# Tuning a minibinder against an Acinetobacter DUF7674 protein

The target was a DUF7674 domain-containing protein from the Acinetobacter calcoaceticus/baumannii complex.

Target sequence: MTNTEEFFERVLREIPELRNFYQDELNYWAPEKPPLTLFMSNFARELLTLNIDNELLIKILNLIELAISSSNDNLSNAVATGFLETLYFNFPKESKESFHSILGEKARDHIDRLASFYG

Starting binder sequence: MEKSELKSIAKFIAEEVLEEMKDNPKELLKQARSVPIKGKLNPDTPLGKIIQKYLDGIFDEKEKGMIIPWTIEYLFEELRKQ

In silico complex, binder last:
């Protein structure tokens, strides 16, 4: 995974229902790009409005792991800080432990450092 | 107003927020994460109150819709360094 556009497109292939939100935000900000970290955060919030099953969630978590593992700091920082943190922080409380258990290694390490920091 | 000027204003506001909330960076990050990309602030939060102080009576809704999201983006950028 090489850039943020690829991350968005790969998520949109798995969850086409996000396409209208994604395109509307691009259109609103055009010809400039949206503020990236906030866009990632709001993309995660929009995902959480959908009824996605565990199989689909695991696919999204694999994409997050690929993005966080990237040497592209713009990609890895935006996905970690914007998308992953928002998804975790706003995930239903009753399911947070289950969500945490299926995170990839780098995503879990990121969340564990953040959760320890918040106490 | 030009977009570059609005971004400069957003950077200034983000710097003021960081100074005013310097003792509570974890709470600041939590509040920033809750802001929608279209820029509606929660006026009941410290973050919302500080940002509104710099916008009220000065900028129209279109300008606020550009300034607020960029303010939040600059906050994410700076908090990442901590």
């Amino acid at each position: 995974m090489t850039n943020t556009e690829e991350f968005f497109e790969r998520v949109l292939r798995e969850i086409p229902e996000l396409r209208n939100f994604y395109q509307d935000e691009l259109n609103y900000w055009a010809p400039e790009k949206p503020p990236l970290t906030l866009f990632m955060s709001n993309f995660a919030r929009e995902l959480l409005t959908l009824n996605i099953d565990n199989e689909l969630l695991i696919k999204i978590l694999n994409l997050i792991e690929l993005a966080i593992s990237s040497s592209n700091d713009n990609l890895s920082n935006a996905v970690a800080t914007g998308f992953l943190e928002t998804l975790y922080f706003n995930f239903p409380k009753e399911s947070k432990e289950s969500f945490h258990s299926i995170l990839g290694e780098k995503a879990r390490d990121h969340i564990d450092r953040l959760a320890s920091f918040y106490g | 107003m030009e977009k570059s000027e609005l971004k400069s204003i957003a950077k200034f506001i983000a710097e003021e927020v960081l100074e005013e909330m310097k003792d509570n960076p974890k709470e600041l990050l939590k509040q920033a994460r809750s802001v929608p990309i279209k820029g509606k602030l929660n006026p009941d939060t410290p973050l919302g109150k500080i940002i509104q102080k710099y916008l009220d009576g000065i900028f129209d809704e279109k300008e606020k819709g550009m300034i607020i999201p960029w303010t939040i983006e600059y906050l994410f950028e700076e908090l990442r360094k901590q």

Every structure and outcome described here came from computational predictions of the complex and its interface, with nothing measured in the lab.

## Helix 4 at positions 73 and 80

The first design carried E73K in the binder's fourth helix and was predicted to be strongly deleterious. The original Glu73 packed against target Pro35, Leu36 and Thr37, and hydrogen bonded to the backbone of Leu36, Thr37 and Leu38 as well as the Thr37 side chain. These residues begin a target helix, where exposed backbone NH groups generally welcome a negative charge. Lysine reversed that charge, which may explain why the binder could no longer be placed reliably.

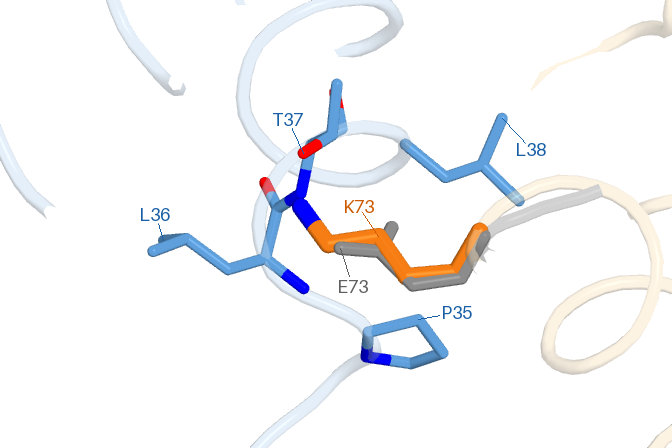
E73K overlaid on the earlier pose, with the old side chain in gray, the new one in orange, and target Pro35, Leu36, Thr37 and Leu38 in blue. In every panel, a dashed line is a polar contact in that particular model; only those that persist from model to model count as bonds in the text.

E73L was also predicted to be highly deleterious, leaving no dependable model of the complex. Leucine is close to glutamate in size and carries no charge, but its side chain cannot accept hydrogen bonds. Simply filling the space beside target Thr37 was apparently not enough.

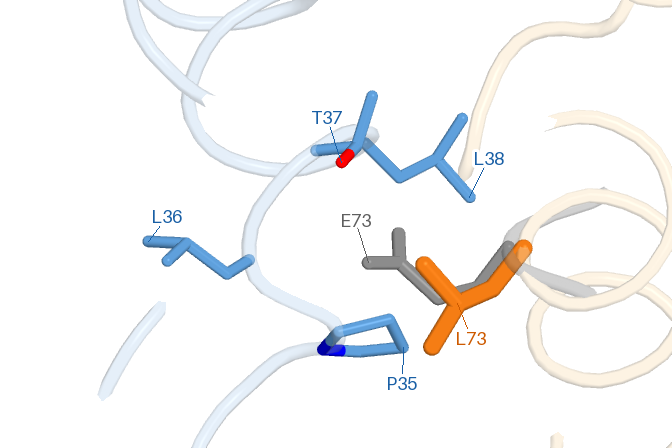
E73L beside target Pro35, Leu36, Thr37 and Leu38.

With E73I, the prediction was again severely deleterious. Isoleucine offered only hydrocarbon to the polar groups that binder Glu73 had engaged, and its branching near the backbone is less comfortable in a helix. No convincing binding arrangement emerged.

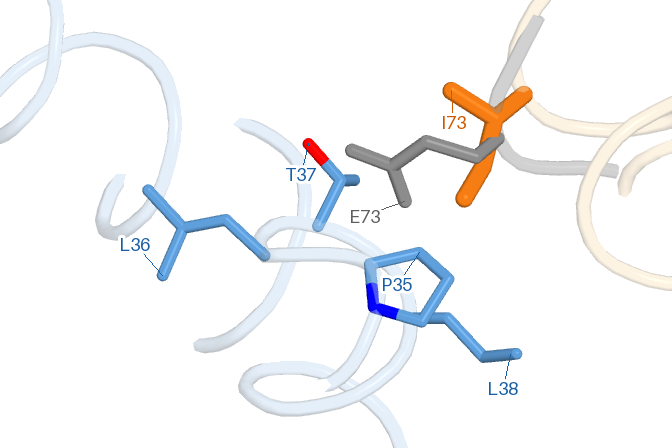
E73I with the target stretch from Pro35 to Leu38.

Two turns along the same helix, R80A was predicted to be strongly deleterious. Binder Arg80 had rested against target Asn77, and with alanine there the binder's placement became uncertain. A lone methyl group probably could not reach across to the target from this end of the helix.

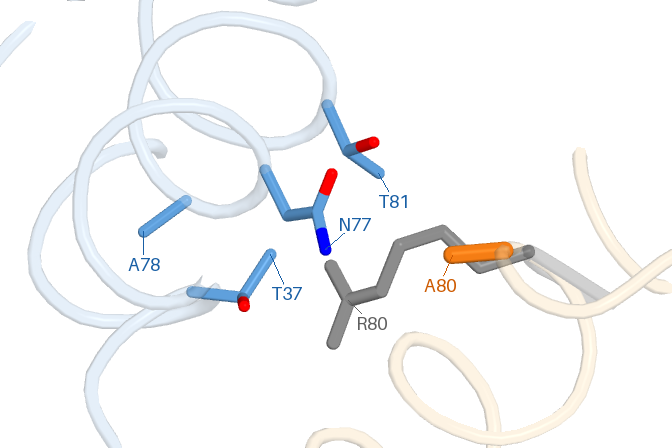
R80A near target Thr37, Asn77, Ala78 and Thr81.

The next design, E73Y, was predicted to be highly deleterious. Tyrosine can hydrogen bond, but its neutral hydroxyl sits at the tip of a bulky ring, probably a poor substitute for a carboxylate tucked against the target backbone. This design also lacked a reliable bound structure, so the starting binder remained the parent sequence, the one on which new mutations were made and judged.

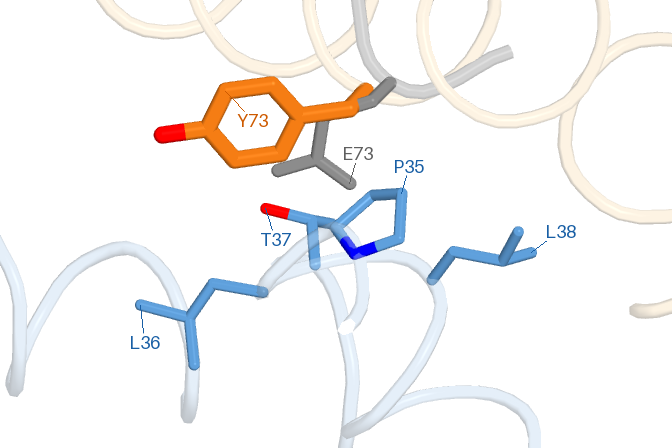
E73Y next to target Pro35, Leu36, Thr37 and Leu38.

## Helix 4 beside target Tyr28 and Trp29

G65Y, earlier in helix 4, was predicted to be neutral. Binder Gly65 only grazed target Tyr28 and Trp29, and the much larger tyrosine did no more. Placing an aromatic ring near other aromatic rings produced no real packing, and the mutation was not kept.

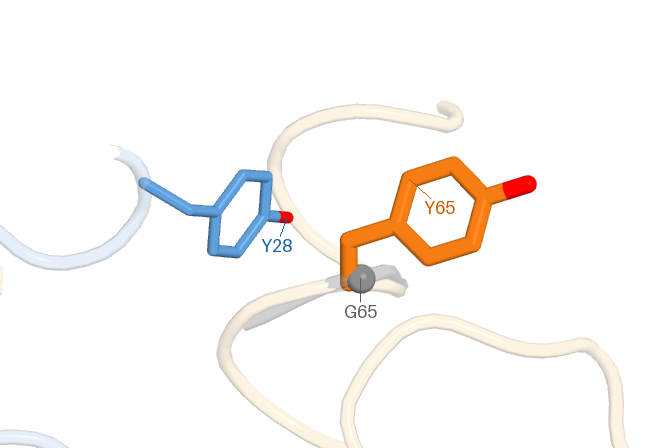
G65Y alongside target Tyr28.

One residue along, M66L was predicted to be deleterious. Both methionine and leucine lay against target Trp29, so the contacts alone did not explain the difference. The flexible, sulfur-containing methionine may have fitted the indole ring better than a shorter, branched side chain could.

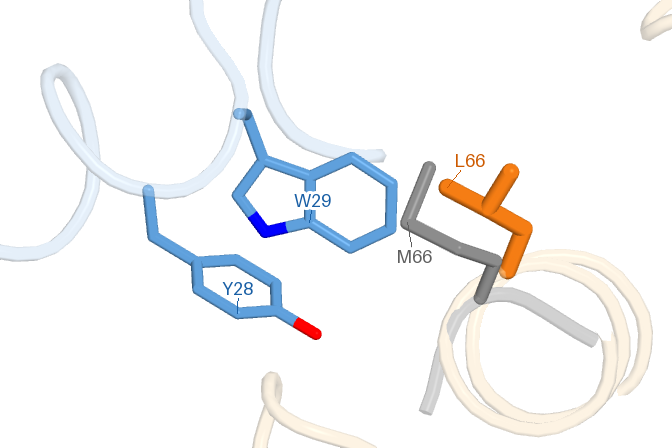
M66L with target Tyr28 and Trp29.

## Helix 2 facing target Glu85 and Arg45

In the binder's second helix, R33L was predicted to be deleterious. Arg33 had formed a salt bridge with target Glu85 and leaned on Phe89, whereas Leu33 made a backbone hydrogen bond to target Arg45. Elsewhere, binder Leu29 gained packing against target Tyr118 and binder Gly65 gained a backbone hydrogen bond to target Tyr28, while binder Val35 lost its backbone bond to target Asn42. The gains apparently did not make up for a side chain that served both an acidic and an aromatic neighbor.

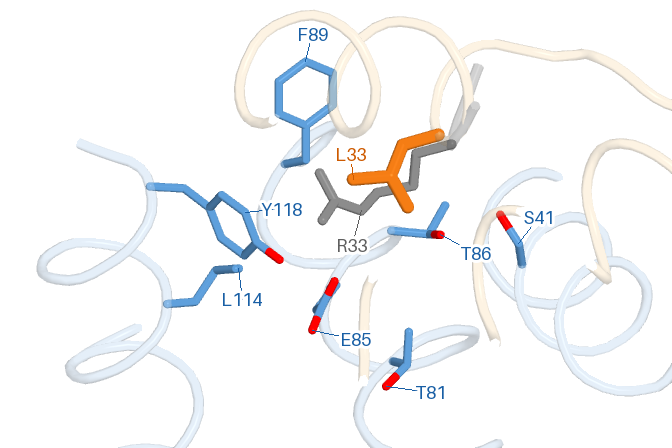
R33L among target residues including Ser41, Glu85, Phe89 and Tyr118.

A turn earlier, the prediction for L29K was likewise deleterious. Leu29 had only brushed target Glu85 and Tyr118, and lysine formed a salt bridge with Glu85. However, binder Val35 lost its backbone hydrogen bond to target Asn42, and binder Ile37 came away from target Glu25. Those losses may have outweighed the new charge pair.

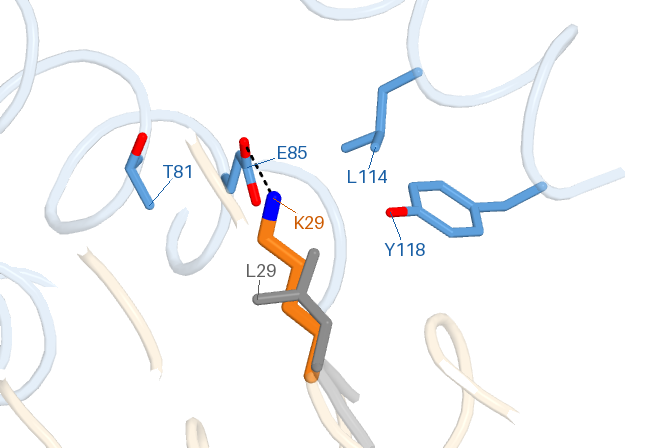
L29K near target Thr81, Glu85, Leu114 and Tyr118.

S34A was predicted to be beneficial, and this design became the parent sequence. Serine and alanine each made only glancing contact with target Arg45, but nearby binder Ile37 gained a backbone hydrogen bond to target Trp29 and packing against target Pro34. Alanine favors helices more than serine does, so it may have acted indirectly by settling this part of helix 2.

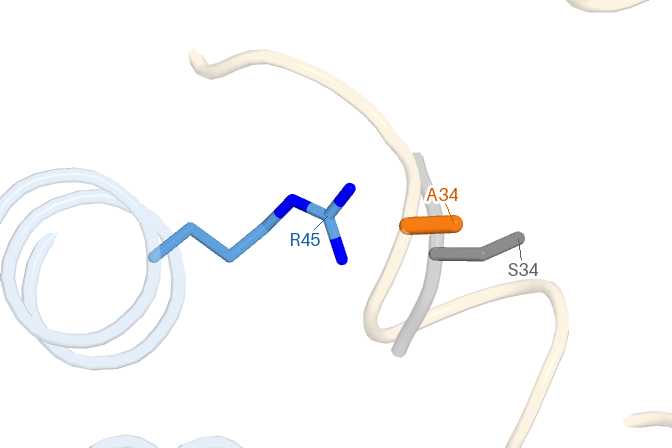
S34A beside target Arg45.

## Helices 4 and 2 around target Pro35 and Thr81

Made on the new parent sequence, W70F in helix 4 was predicted to be deleterious. Binder Trp70 packed against target Trp29 and Pro35, and phenylalanine kept the same partners. No lost contact accounted for the result, although the smaller ring plausibly covered less of this nonpolar patch.

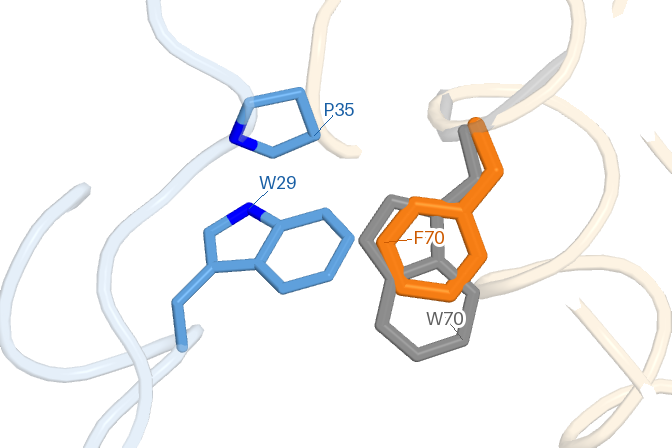
W70F with target Trp29 and Pro35.

R80N was predicted to be severely deleterious. In this parent sequence, Arg80 lay against target Asn77 and also hydrogen bonded to Thr81, while the asparagine design had no trustworthy placement. Asparagine is polar but short, so together with the alanine result it suggested that reach mattered here.

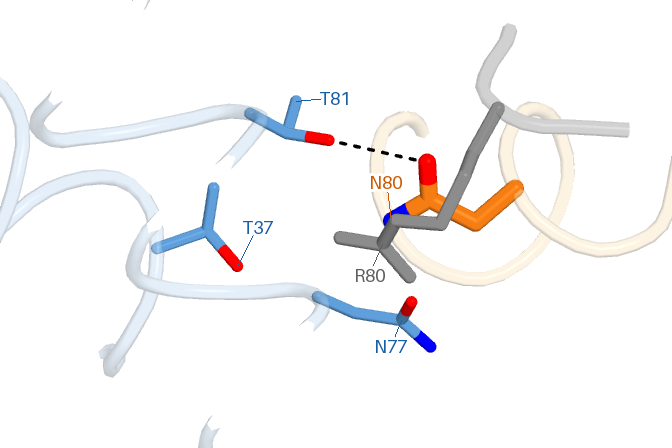
R80N near target Thr37, Asn77 and Thr81.

E73I came up again, now alongside S34A, and was still predicted to be strongly deleterious. Glu73 in the parent sequence hydrogen bonded to the target's Thr37 side chain and the backbone of Thr37 and Leu38. Isoleucine could do neither, and the change in helix 2 did not rescue the modelled complex.

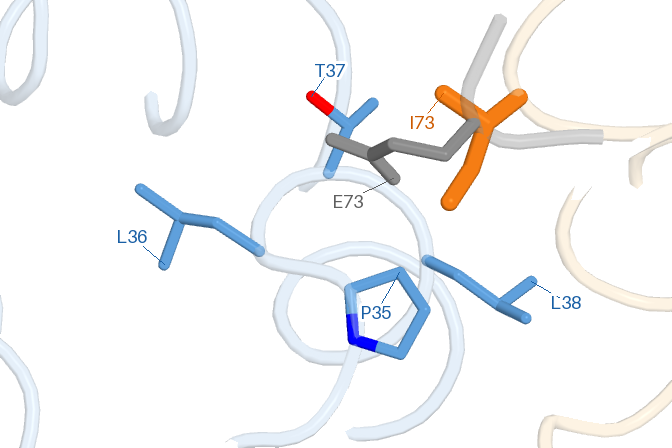
E73I shown against target Pro35, Leu36, Thr37 and Leu38.

Back on helix 2, L29Y was predicted to be deleterious. Where leucine had hardly reached the target, tyrosine hydrogen bonded to its Glu85 and packed against Phe117 and Tyr118. The binder also shifted. Its Lys3 traded packing and a salt bridge with target Glu32 for hydrogen bonds to the target backbone at Tyr28 and Ala30, its Lys7 took up pairing with Glu32, and its Pro25 left target Tyr118. The richer local contacts may have come at the expense of the overall fit.

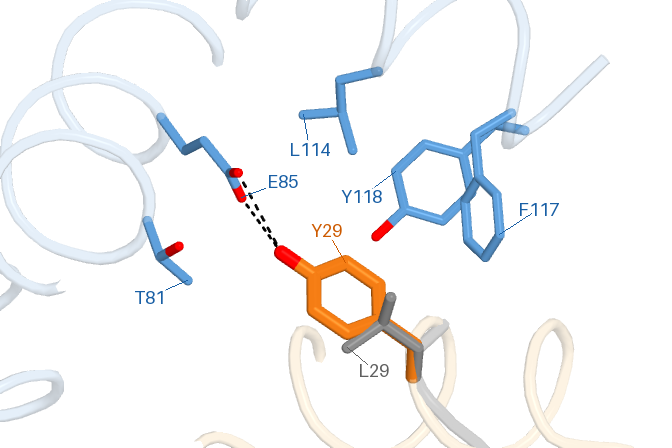
L29Y, with the old binder overlaid on the new pose, near target Glu85, Phe117 and Tyr118.

For E73V in helix 4, the predicted effect was highly deleterious. Valine is short, nonpolar and a relatively poor helix former, with nothing to replace the glutamate's hydrogen bonds to target Thr37 and Leu38. The binder's position on the target was left unresolved.

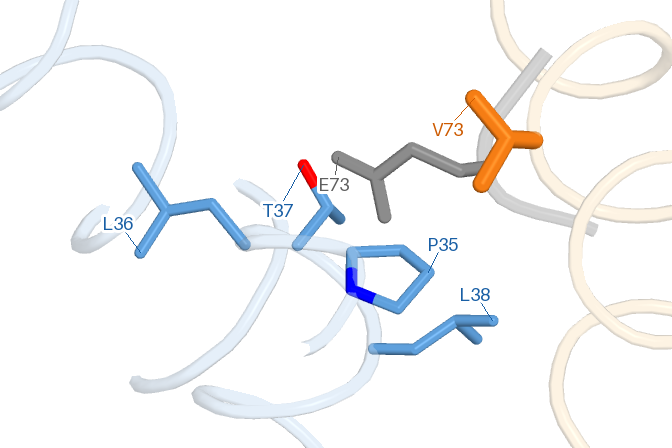
E73V beside the target segment from Pro35 to Leu38.

E73R, too, was predicted to be strongly deleterious, with no credible bound arrangement. Arginine is long and polar, but its side chain donates hydrogen bonds, as do the target backbone NH groups it would face. Like lysine, it pointed to a need for an acceptor here, preferably a negatively charged one.

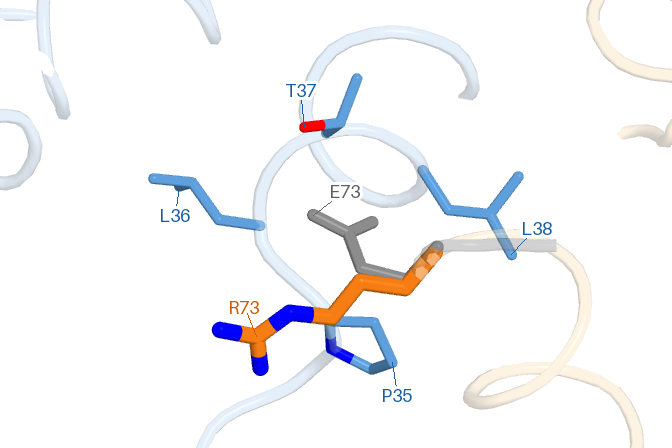
E73R overlaid on the earlier pose, with target Pro35, Leu36, Thr37 and Leu38.

## The interface edges near target Tyr28 and Leu38

G65P was predicted to be strongly beneficial and joined S34A in the parent sequence. Like the glycine before it, Pro65 only skimmed target Tyr28 and Trp29, so contacts did not explain the gain. Glycine has the most flexible backbone and proline the most restricted, and the swap may have held this early part of helix 4 in a useful shape. That would also fit the neutral result for tyrosine, which added bulk without proline's constraint.

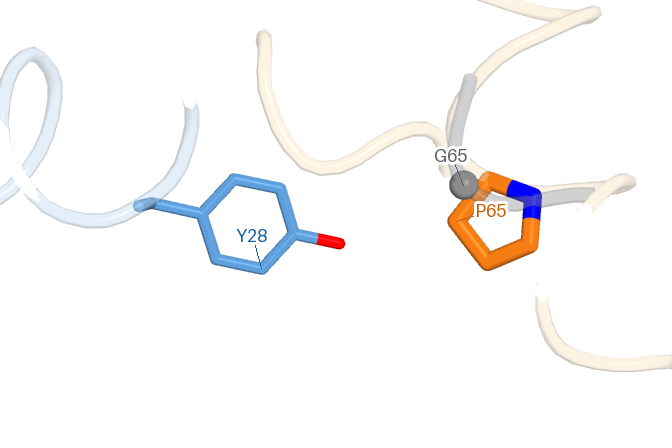
G65P next to target Tyr28.

P36A, in helix 2, was predicted to be beneficial and was also carried forward. Pro36 had made marginal contact with target Leu38 and Asn42, whereas Ala36 formed a backbone hydrogen bond to target Arg45 as the binder shifted. Binder Lys3 left target Glu32 to pack against Trp29 and hydrogen bond to the backbone of Tyr28 and Ala30. Binder Arg33 lost a backbone hydrogen bond to target Ser41 and its packing against Glu85, though it still formed a salt bridge with that glutamate. Removing the proline ring may have freed this segment to find a better fit.

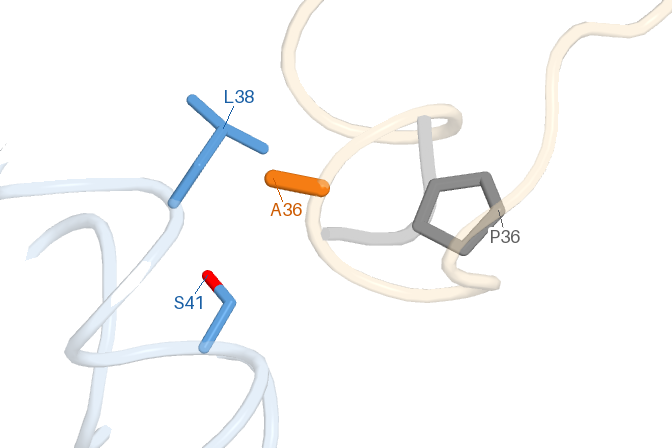
P36A, with the old binder overlaid on the new pose, beside target Leu38 and Ser41.

## The end of helix 4 beside target Asn77 and Thr81

R80L was predicted to be neutral and was not kept. Arg80 had rested on target Asn77, while leucine packed against target Thr81 instead, and binder Arg33 regained its packing with target Glu85. A positive charge therefore seemed dispensable if the side chain offered enough nonpolar surface to meet the target. Alanine and asparagine were tried in earlier parent sequences, however, so the intervening mutations may also have made the position more tolerant.

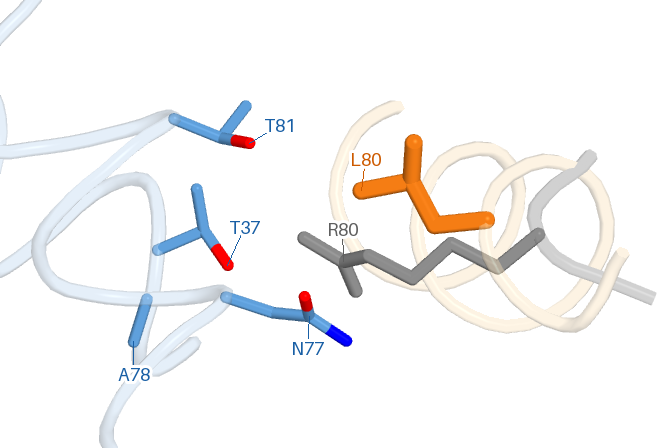
R80L near target Thr37, Asn77, Ala78 and Thr81.

## The interface as a whole

The best design combined S34A, P36A and G65P, which together were predicted to be strongly beneficial relative to the starting binder and gave a confidently modelled interface.

Final binder sequence: MEKSELKSIAKFIAEEVLEEMKDNPKELLKQARAVAIKGKLNPDTPLGKIIQKYLDGIFDEKEKPMIIPWTIEYLFEELRKQ

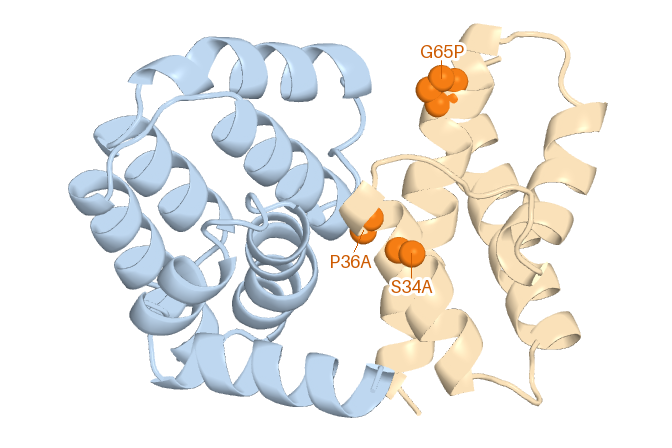
The whole final complex, with the target in pale blue, the binder in pale orange, and the side chains changed by S34A, P36A and G65P as orange spheres.

Above all, the predictions favored a glutamate at binder position 73, hydrogen bonding to the start of the target helix at Leu36, Thr37 and Leu38. Around it, helix 4 presented a nonpolar face of Met66, Pro69, Trp70, Ile72 and Phe76, covering a target surface that included Tyr28, Trp29, Pro35 and Leu38. Methionine was preferred to leucine at 66, and tryptophan to phenylalanine at 70. Position 80 did best with a side chain able to pack against target Asn77 or Thr81, either arginine or, in the final background, leucine.

On helix 2, the predictions favored Arg33 paired with target Glu85, and leucine over lysine or tyrosine at 29. In the final model, binder Ile37 packed against target Glu85 and Phe89 and made backbone hydrogen bonds to Arg45 and Asn90. Binder Lys3 and Lys7 engaged the target from Tyr28 to Glu32, while binder Lys26 and Lys30 met target Phe117 and Tyr118, though neither these lysines nor Ile37 were varied. The improvements came from positions that had scarcely touched the target, with alanine at 34 and 36 and proline at 65 probably acting through backbone shape.

The changes to avoid, according to these predictions, were positive, aliphatic or aromatic replacements for binder Glu73, short side chains at 80, and new contacts from position 29 or 33 that came at the cost of existing ones.